# Editing a minibinder against a Microbacteriaceae cupin

The target is a cupin from Microbacteriaceae.

Target sequence: MIDHADDFDILATGIPALVSLAPTREGRVSVGRVFDGDRLRVRTLNIPAGVTLAEHVSGVPVLIHVASGRVTMDIGGHAHELGQGALVRAAGDVVHEVHAIEDAQLVLTFHPEE

Starting binder sequence: LKKILKKIKKKVLKKMKKLKKLKSPDMILNAFQNLIKSEMFKEKVKYEKQTPEIKEFIKEVVSEFKKEFPEEFGDSDLENEVEDYLYI

The predicted pose of the binder on its target:
């Protein structure tokens, strides 16, 4: 029985906490669950240098934040180099691909409609 | 949806046998997850929420994957991990 929408949560105190949820594993993307709400889903991704999150769509609107590291994102027909602090918004049907130039920790915020 | 997922499952099962040549369990799992996501993308499967059909599909392909790589993944809880990867 969940009867409480929290007024607030501290979801991660910093990058080390995000890494604890999605640790670096050479050769693959790690996904960590940060938050699951009715209209908000938050994930963190660890993408080691040289690893690619293959071309896909999110299915729902997404905000993509580079919390640390550096990636190339292919989106909108163009490649974009994105460093720490970068923030990207994509509609659910926008195709994108992410390649880590350096070990990268991402935070993804999804807005499902139900 | 069931017909599309059966088509995807057949392709995934065929192609995942080639993953044995990869050097590490983490590379194998990464390639497996990318294979599933790529085949779903090609078939234009769209989803906002997990459905029983997709949950059963994940269970089935993970079961076959574990049979193909029992030493590497026999004790692993892969269904949630594959599901999480699929929904990013």

All structures and binding changes described here are computed predictions, not measurements.

## 1. Positions 30 and 81

The first variant changes the binder's N to R at position 30 and E to L at position 81. N30, on helix 2, lies against target G27 and R28 and hydrogen-bonds to the G27 backbone; E81, on helix 4, forms a salt bridge with R28. Relative to the starting design, this variant is predicted to bind far worse. It cannot be placed reliably on the target. Removing an acid and adding an arginine near R28 plausibly turns attraction into repulsion, though either edit could be responsible.

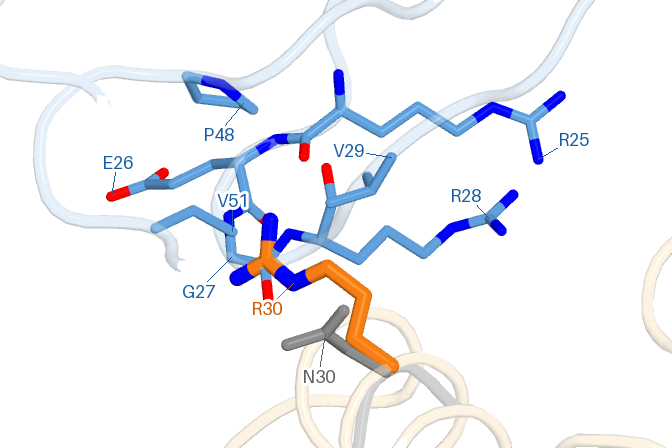
N to R at position 30, overlaid on the earlier pose near target G27, R28 and V29, with the old side chain gray, the new one orange and target residues blue. Here and below, any dashes link polar atoms that lie close in one sampled model; the text goes by what most predictions agree on, which may be fewer bonds.

## 2. Position 84

Binder D84, on helix 4, touches target V31 and pairs with the charge of R33. With D to S at position 84, the binder is expected to hold the target less strongly. Serine keeps the V31 contact but loses R33, which suggests that the salt bridge matters.

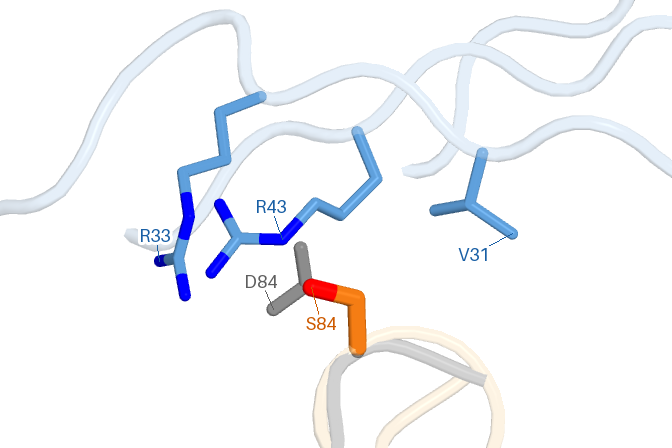
D to S at position 84, with target V31, R33 and R43.

## 3. Positions 84 and 88

Here D to Y at position 84 accompanies I to E at position 88. D84 pairs with target R33, while the binder's terminal I88 nestles among target V31, R43, L45, L53 and F110, its backbone hydrogen-bonded to H56. The complex is predicted to form far less readily, and no dependable arrangement emerges. Losing the salt bridge and pushing a charge into a largely hydrophobic pocket could both contribute.

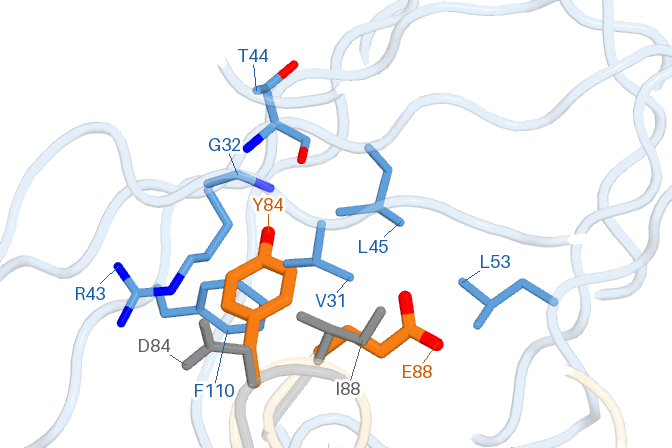
D to Y at position 84 and I to E at position 88, overlaid on the earlier pose near target V31, R43, L45, L53 and F110.

## 4. Positions 46 and 87

This variant makes K to Q at position 46 and Y to L at position 87. The binder's loop residue K46 has no persistent partner, and Y87, on helix 4, hydrogen-bonds through its backbone to target R41. The target is predicted to be bound about as well as by the starting design. Q46 stays free and L87 keeps the backbone bond, so the aromatic ring seems dispensable.

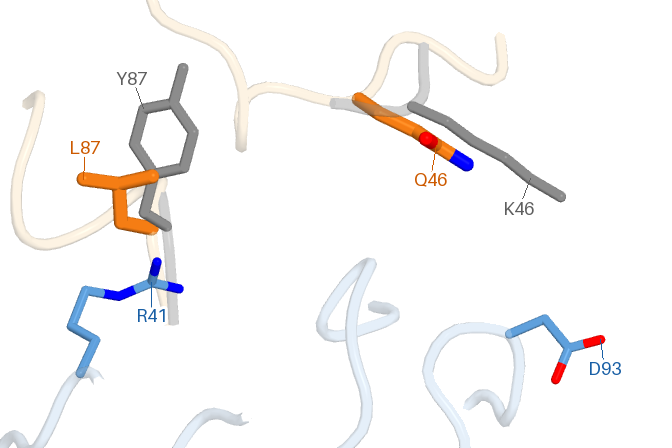
Y to L at position 87 and K to Q at position 46, with target R41 and D93.

## 5. Position 88

The edit is I to F at position 88, where isoleucine occupies the pocket around target L45, L53 and F110. I read the prediction as a loss for binding. The variant's placement is uncertain, but hydrophobicity alone is apparently not enough: the rigid ring may be too bulky for the pocket.

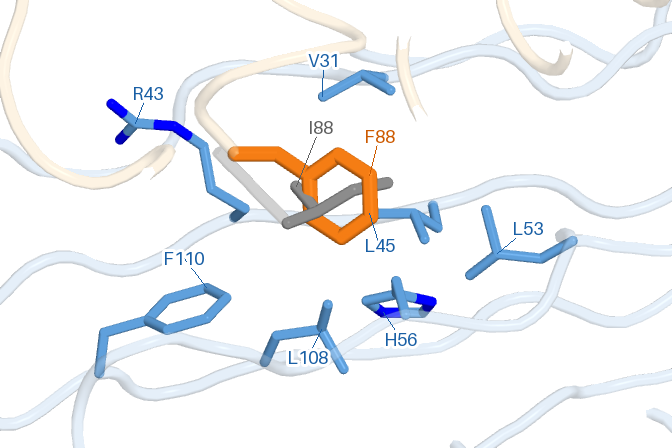
I to F at position 88, with target V31, L45, L53, L108 and F110.

## 6. Position 85

Binder Y85, on helix 4, rests on target V29 and L53. Following Y to F at position 85, modelled binding is about as strong as before. Phenylalanine meets the same residues, suggesting that the ring does the work and the hydroxyl adds little.

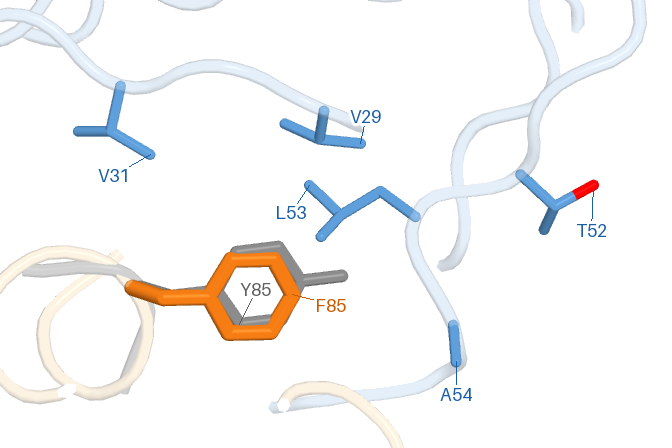
Y to F at position 85, with target V29, V31 and L53.

## 7. Position 48

Next is E to V at position 48, a binder loop site touching target V60. Relative to the starting design, still the best design so far, predicted binding is about the same. Valine touches target G59 instead, apparently trading one peripheral contact for another.

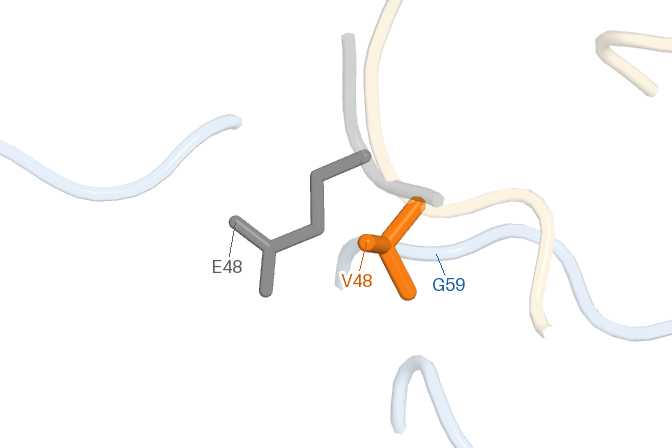
E to V at position 48 beside target G59, with the old binder overlaid on the new pose.

## 8. Positions 26 and 85

This variant combines D to E at position 26 with Y to G at position 85. Binder D26, on helix 2, forms a salt bridge with target R28, and Y85 covers target V29 and L53. So edited, the binder is expected to bind less strongly. There is no trustworthy pose to inspect. Glycine removes the ring and may loosen helix 4, but the longer acid could also fit R28 less well.

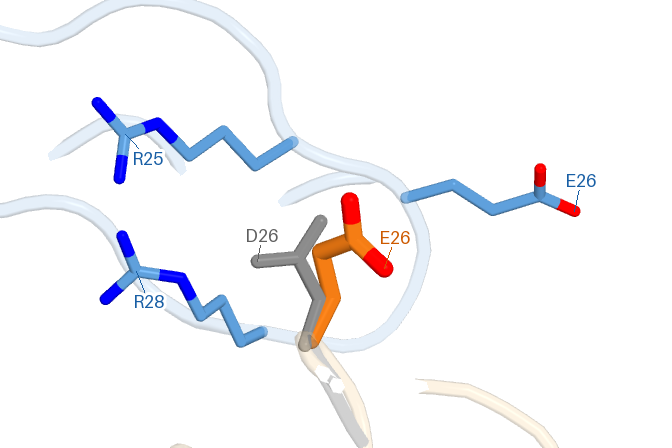
D to E at position 26, overlaid on the earlier pose near target R25, E26 and R28.

## 9. Position 49

The binder's loop residue K49 touches target E114 and hydrogen-bonds to its backbone. With K to R at position 49, the complex is predicted to form about as readily. Arginine finds no lasting partner, so the E114 contact probably contributes little.

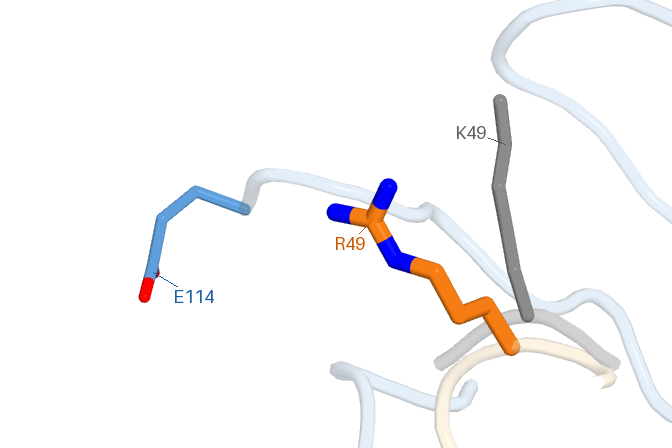
K to R at position 49, with target E114.

## 10. Positions 48 and 49

Now E to I at position 48 joins K to R at position 49, replacing residues that touch target V60 and E114, respectively. The target is expected to be bound about as well as by the best design so far. I48 makes no sustained contact, R49 only grazes E114, and binder N30 loses its hydrogen bond to target G27. This stretch of loop seems tolerant.

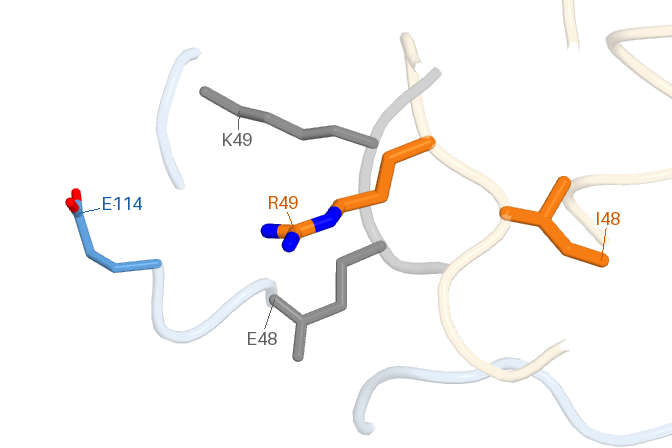
E to I at position 48 and K to R at position 49 near target E114, with the old binder overlaid on the new pose.

## 11. Positions 48 and 88

The edits are E to N at position 48, beside target V60, and I to V at position 88, in the hydrophobic pocket. To my eye, the computed result is a non-event for binding. N48 touches target G59, while V88 retains the pocket contacts and the backbone bond to target H56. A slightly smaller branched side chain appears to fit.

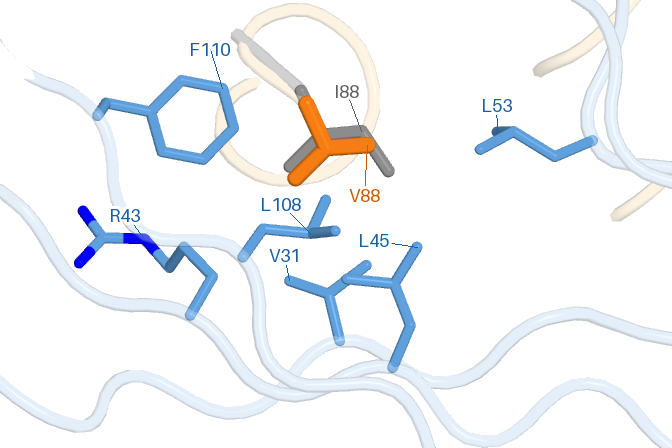
I to V at position 88, with target V31, L45, L53 and F110.

## 12. Positions 41 and 83

This variant makes F to L at position 41 and E to K at position 83. Binder F41, on helix 2, leans on target V95; E83, on helix 4, only brushes target R33. Following these edits, the binder is predicted to bind far more strongly, and both are carried forward.

L41 touches target E55 as well as V95, and binder K37 gains contact with target L53, although N30 loses its bond to target G27. K83 sits near the like charge of R33, which hardly explains a gain. Leucine may let helix 2 settle more snugly, but neither edit is tested alone.

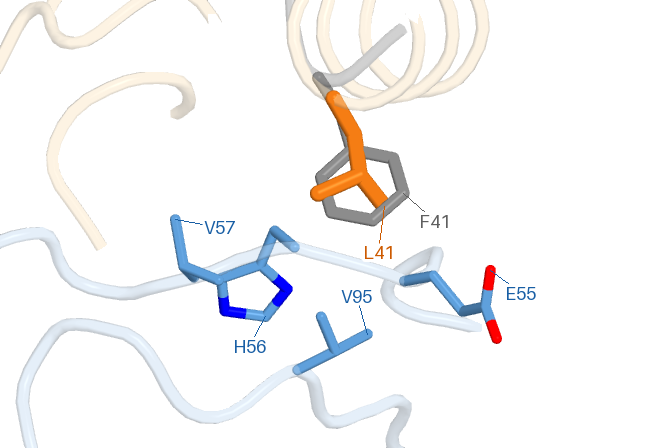
F to L at position 41, with target E55, H56, V57 and V95.

## 13. Positions 38 and 87

Onto that design go S to T at position 38 and Y to D at position 87. Binder S38, on helix 2, has no regular partner, and Y87 holds target R41 only through its backbone. Relative to the best design so far, the variant is predicted to bind better, and both edits stay.

D87 keeps the backbone bond and adds a salt bridge to R41, T38 skims target A54, and binder K83 is no longer close to target R33. The new charge pair is my preferred explanation, though threonine may share the credit.

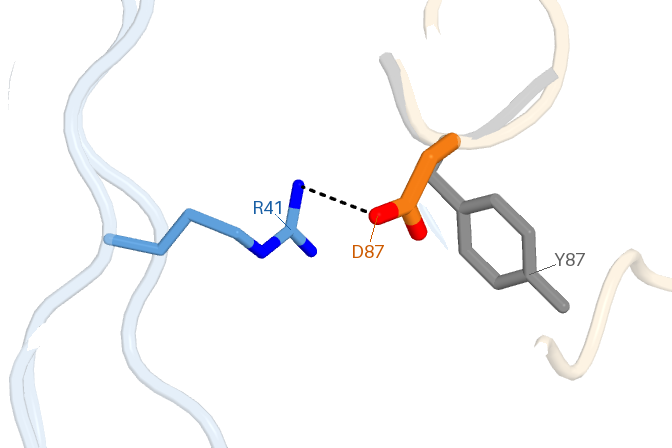
Y to D at position 87, with target R41.

## 14. Position 29

Binder L29, on helix 2, lies along target R28. With L to I at position 29, the binder is expected to bind about as strongly, so leucine stays. Isoleucine makes the same contact, and presumably either can cover the aliphatic part of the arginine.

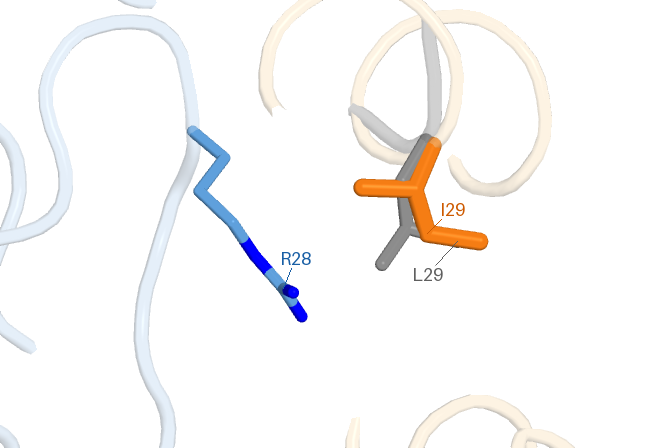
L to I at position 29, with target R28.

## 15. Positions 26 and 29

Here D to P at position 26 comes with L to Q at position 29. Binder D26 now touches target R25 besides pairing with R28, and L29 flanks R28. The complex is predicted to form far less readily.

P26 touches target G27 and R28, and Q29 hydrogen-bonds to R28, but the salt bridges from binder positions 26 and 81 are gone. Binder M27 also loses target G27, and N30 its bond to the target V29 backbone. Neutral contacts seem a poor substitute for charge pairing, and proline may also disturb the local backbone.

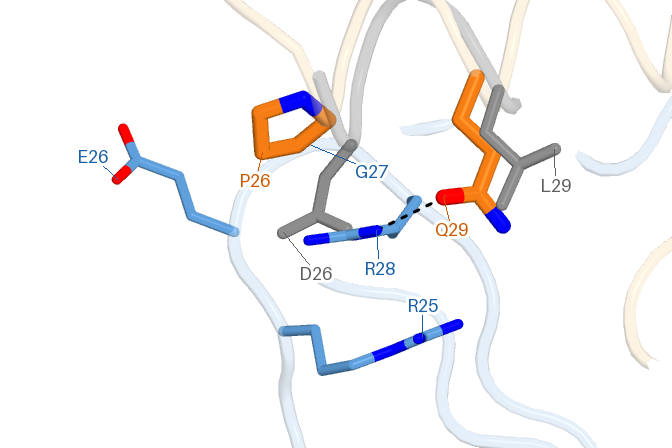
D to P at position 26 and L to Q at position 29, with target R25, E26, G27 and R28.

## 16. Positions 84 and 87

The edits D to A at position 84 and D to G at position 87 replace the acids paired with target R33 and R41. The target is predicted to be bound far worse than by the best design so far. No convincing pose results. Removing both charges is the likely cause, consistent with variant 2, and glycine may also fray the helix end.

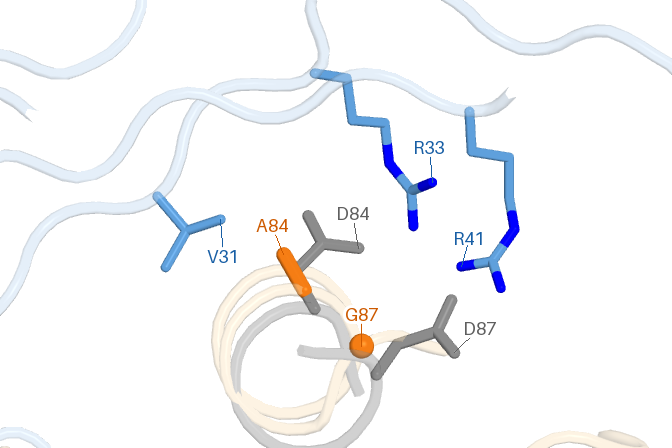
D to A at position 84 and D to G at position 87, with target V31, R33 and R41.

## 17. Positions 81 and 88

This variant makes E to F at position 81 and I to V at position 88. Binder E81 pairs with target R28, and I88 fills the pocket, now reaching target L108 too. As I see it, the prediction is a large loss for binding. The new contacts cannot be read reliably. Since valine is tolerated in variant 11, I suspect the missing acid, although that comparison involves a different background.

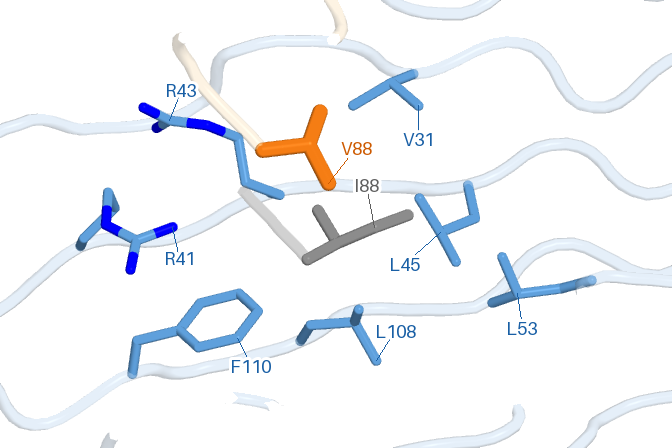
I to V at position 88, overlaid on the earlier pose near target L45, L53, L108 and F110.

## 18. Position 37

Binder K37, on helix 2, lies against target L53 and H56. Following K to M at position 37, the binder is predicted to bind more strongly, and the edit is kept. Methionine retains those contacts and adds target A54, probably because an uncharged, flexible chain suits this fairly nonpolar patch. Elsewhere, binder D26 gains a salt bridge with target R25 and K46 hydrogen-bonds to the target V57 backbone, while I88 loses its backbone bond to H56.

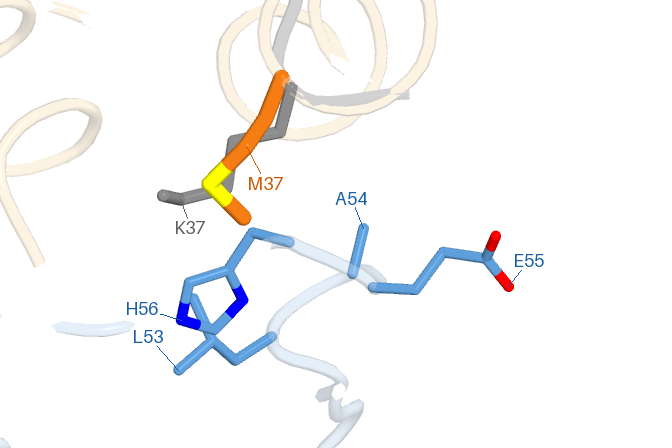
K to M at position 37, with target L53, A54, E55 and H56.

## What this target wants

The best design overall is variant 18, which carries M37, T38, L41, K83 and D87. It is predicted to bind far better than the start, with a confidently modelled interface.

Final sequence: LKKILKKIKKKVLKKMKKLKKLKSPDMILNAFQNLIMTEMLKEKVKYEKQTPEIKEFIKEVVSEFKKEFPEEFGDSDLENEVKDYLDI

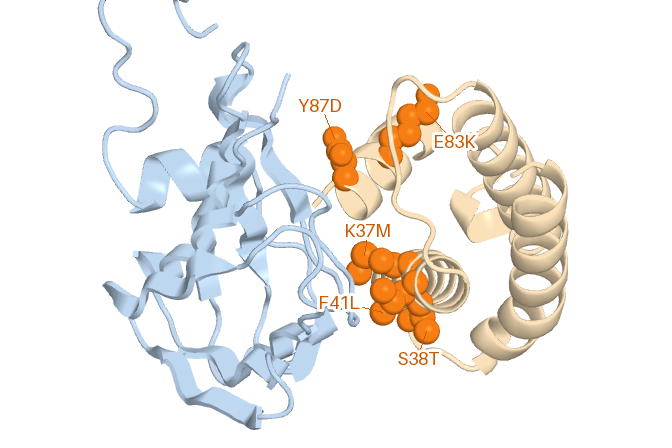
The final complex, with the target pale blue, the binder pale orange and side chains that differ from the start as orange spheres.

The predictions favor acids facing the target's arginines: binder D26 against R25 and R28, E81 against R28, D84 against R33, and D87 against R41. Only D84 is tested alone; the others rest on paired edits and modelled contacts.

They also favor well-fitted nonpolar side chains: isoleucine or valine at binder position 88 in the pocket, an aromatic ring at 85 over target V29 and L53, leucine or isoleucine at 29, methionine at 37, and probably leucine at 41. Binder N30 and N34 supply hydrogen bonds to the target backbone, while loop positions 48 and 49 seem to matter little.

The changes to avoid, on these predictions, are removing the interface acids, putting a bulky ring at position 88 and, less certainly, introducing a charge at 88, arginine at 30, proline at 26 or glycine in helix 4.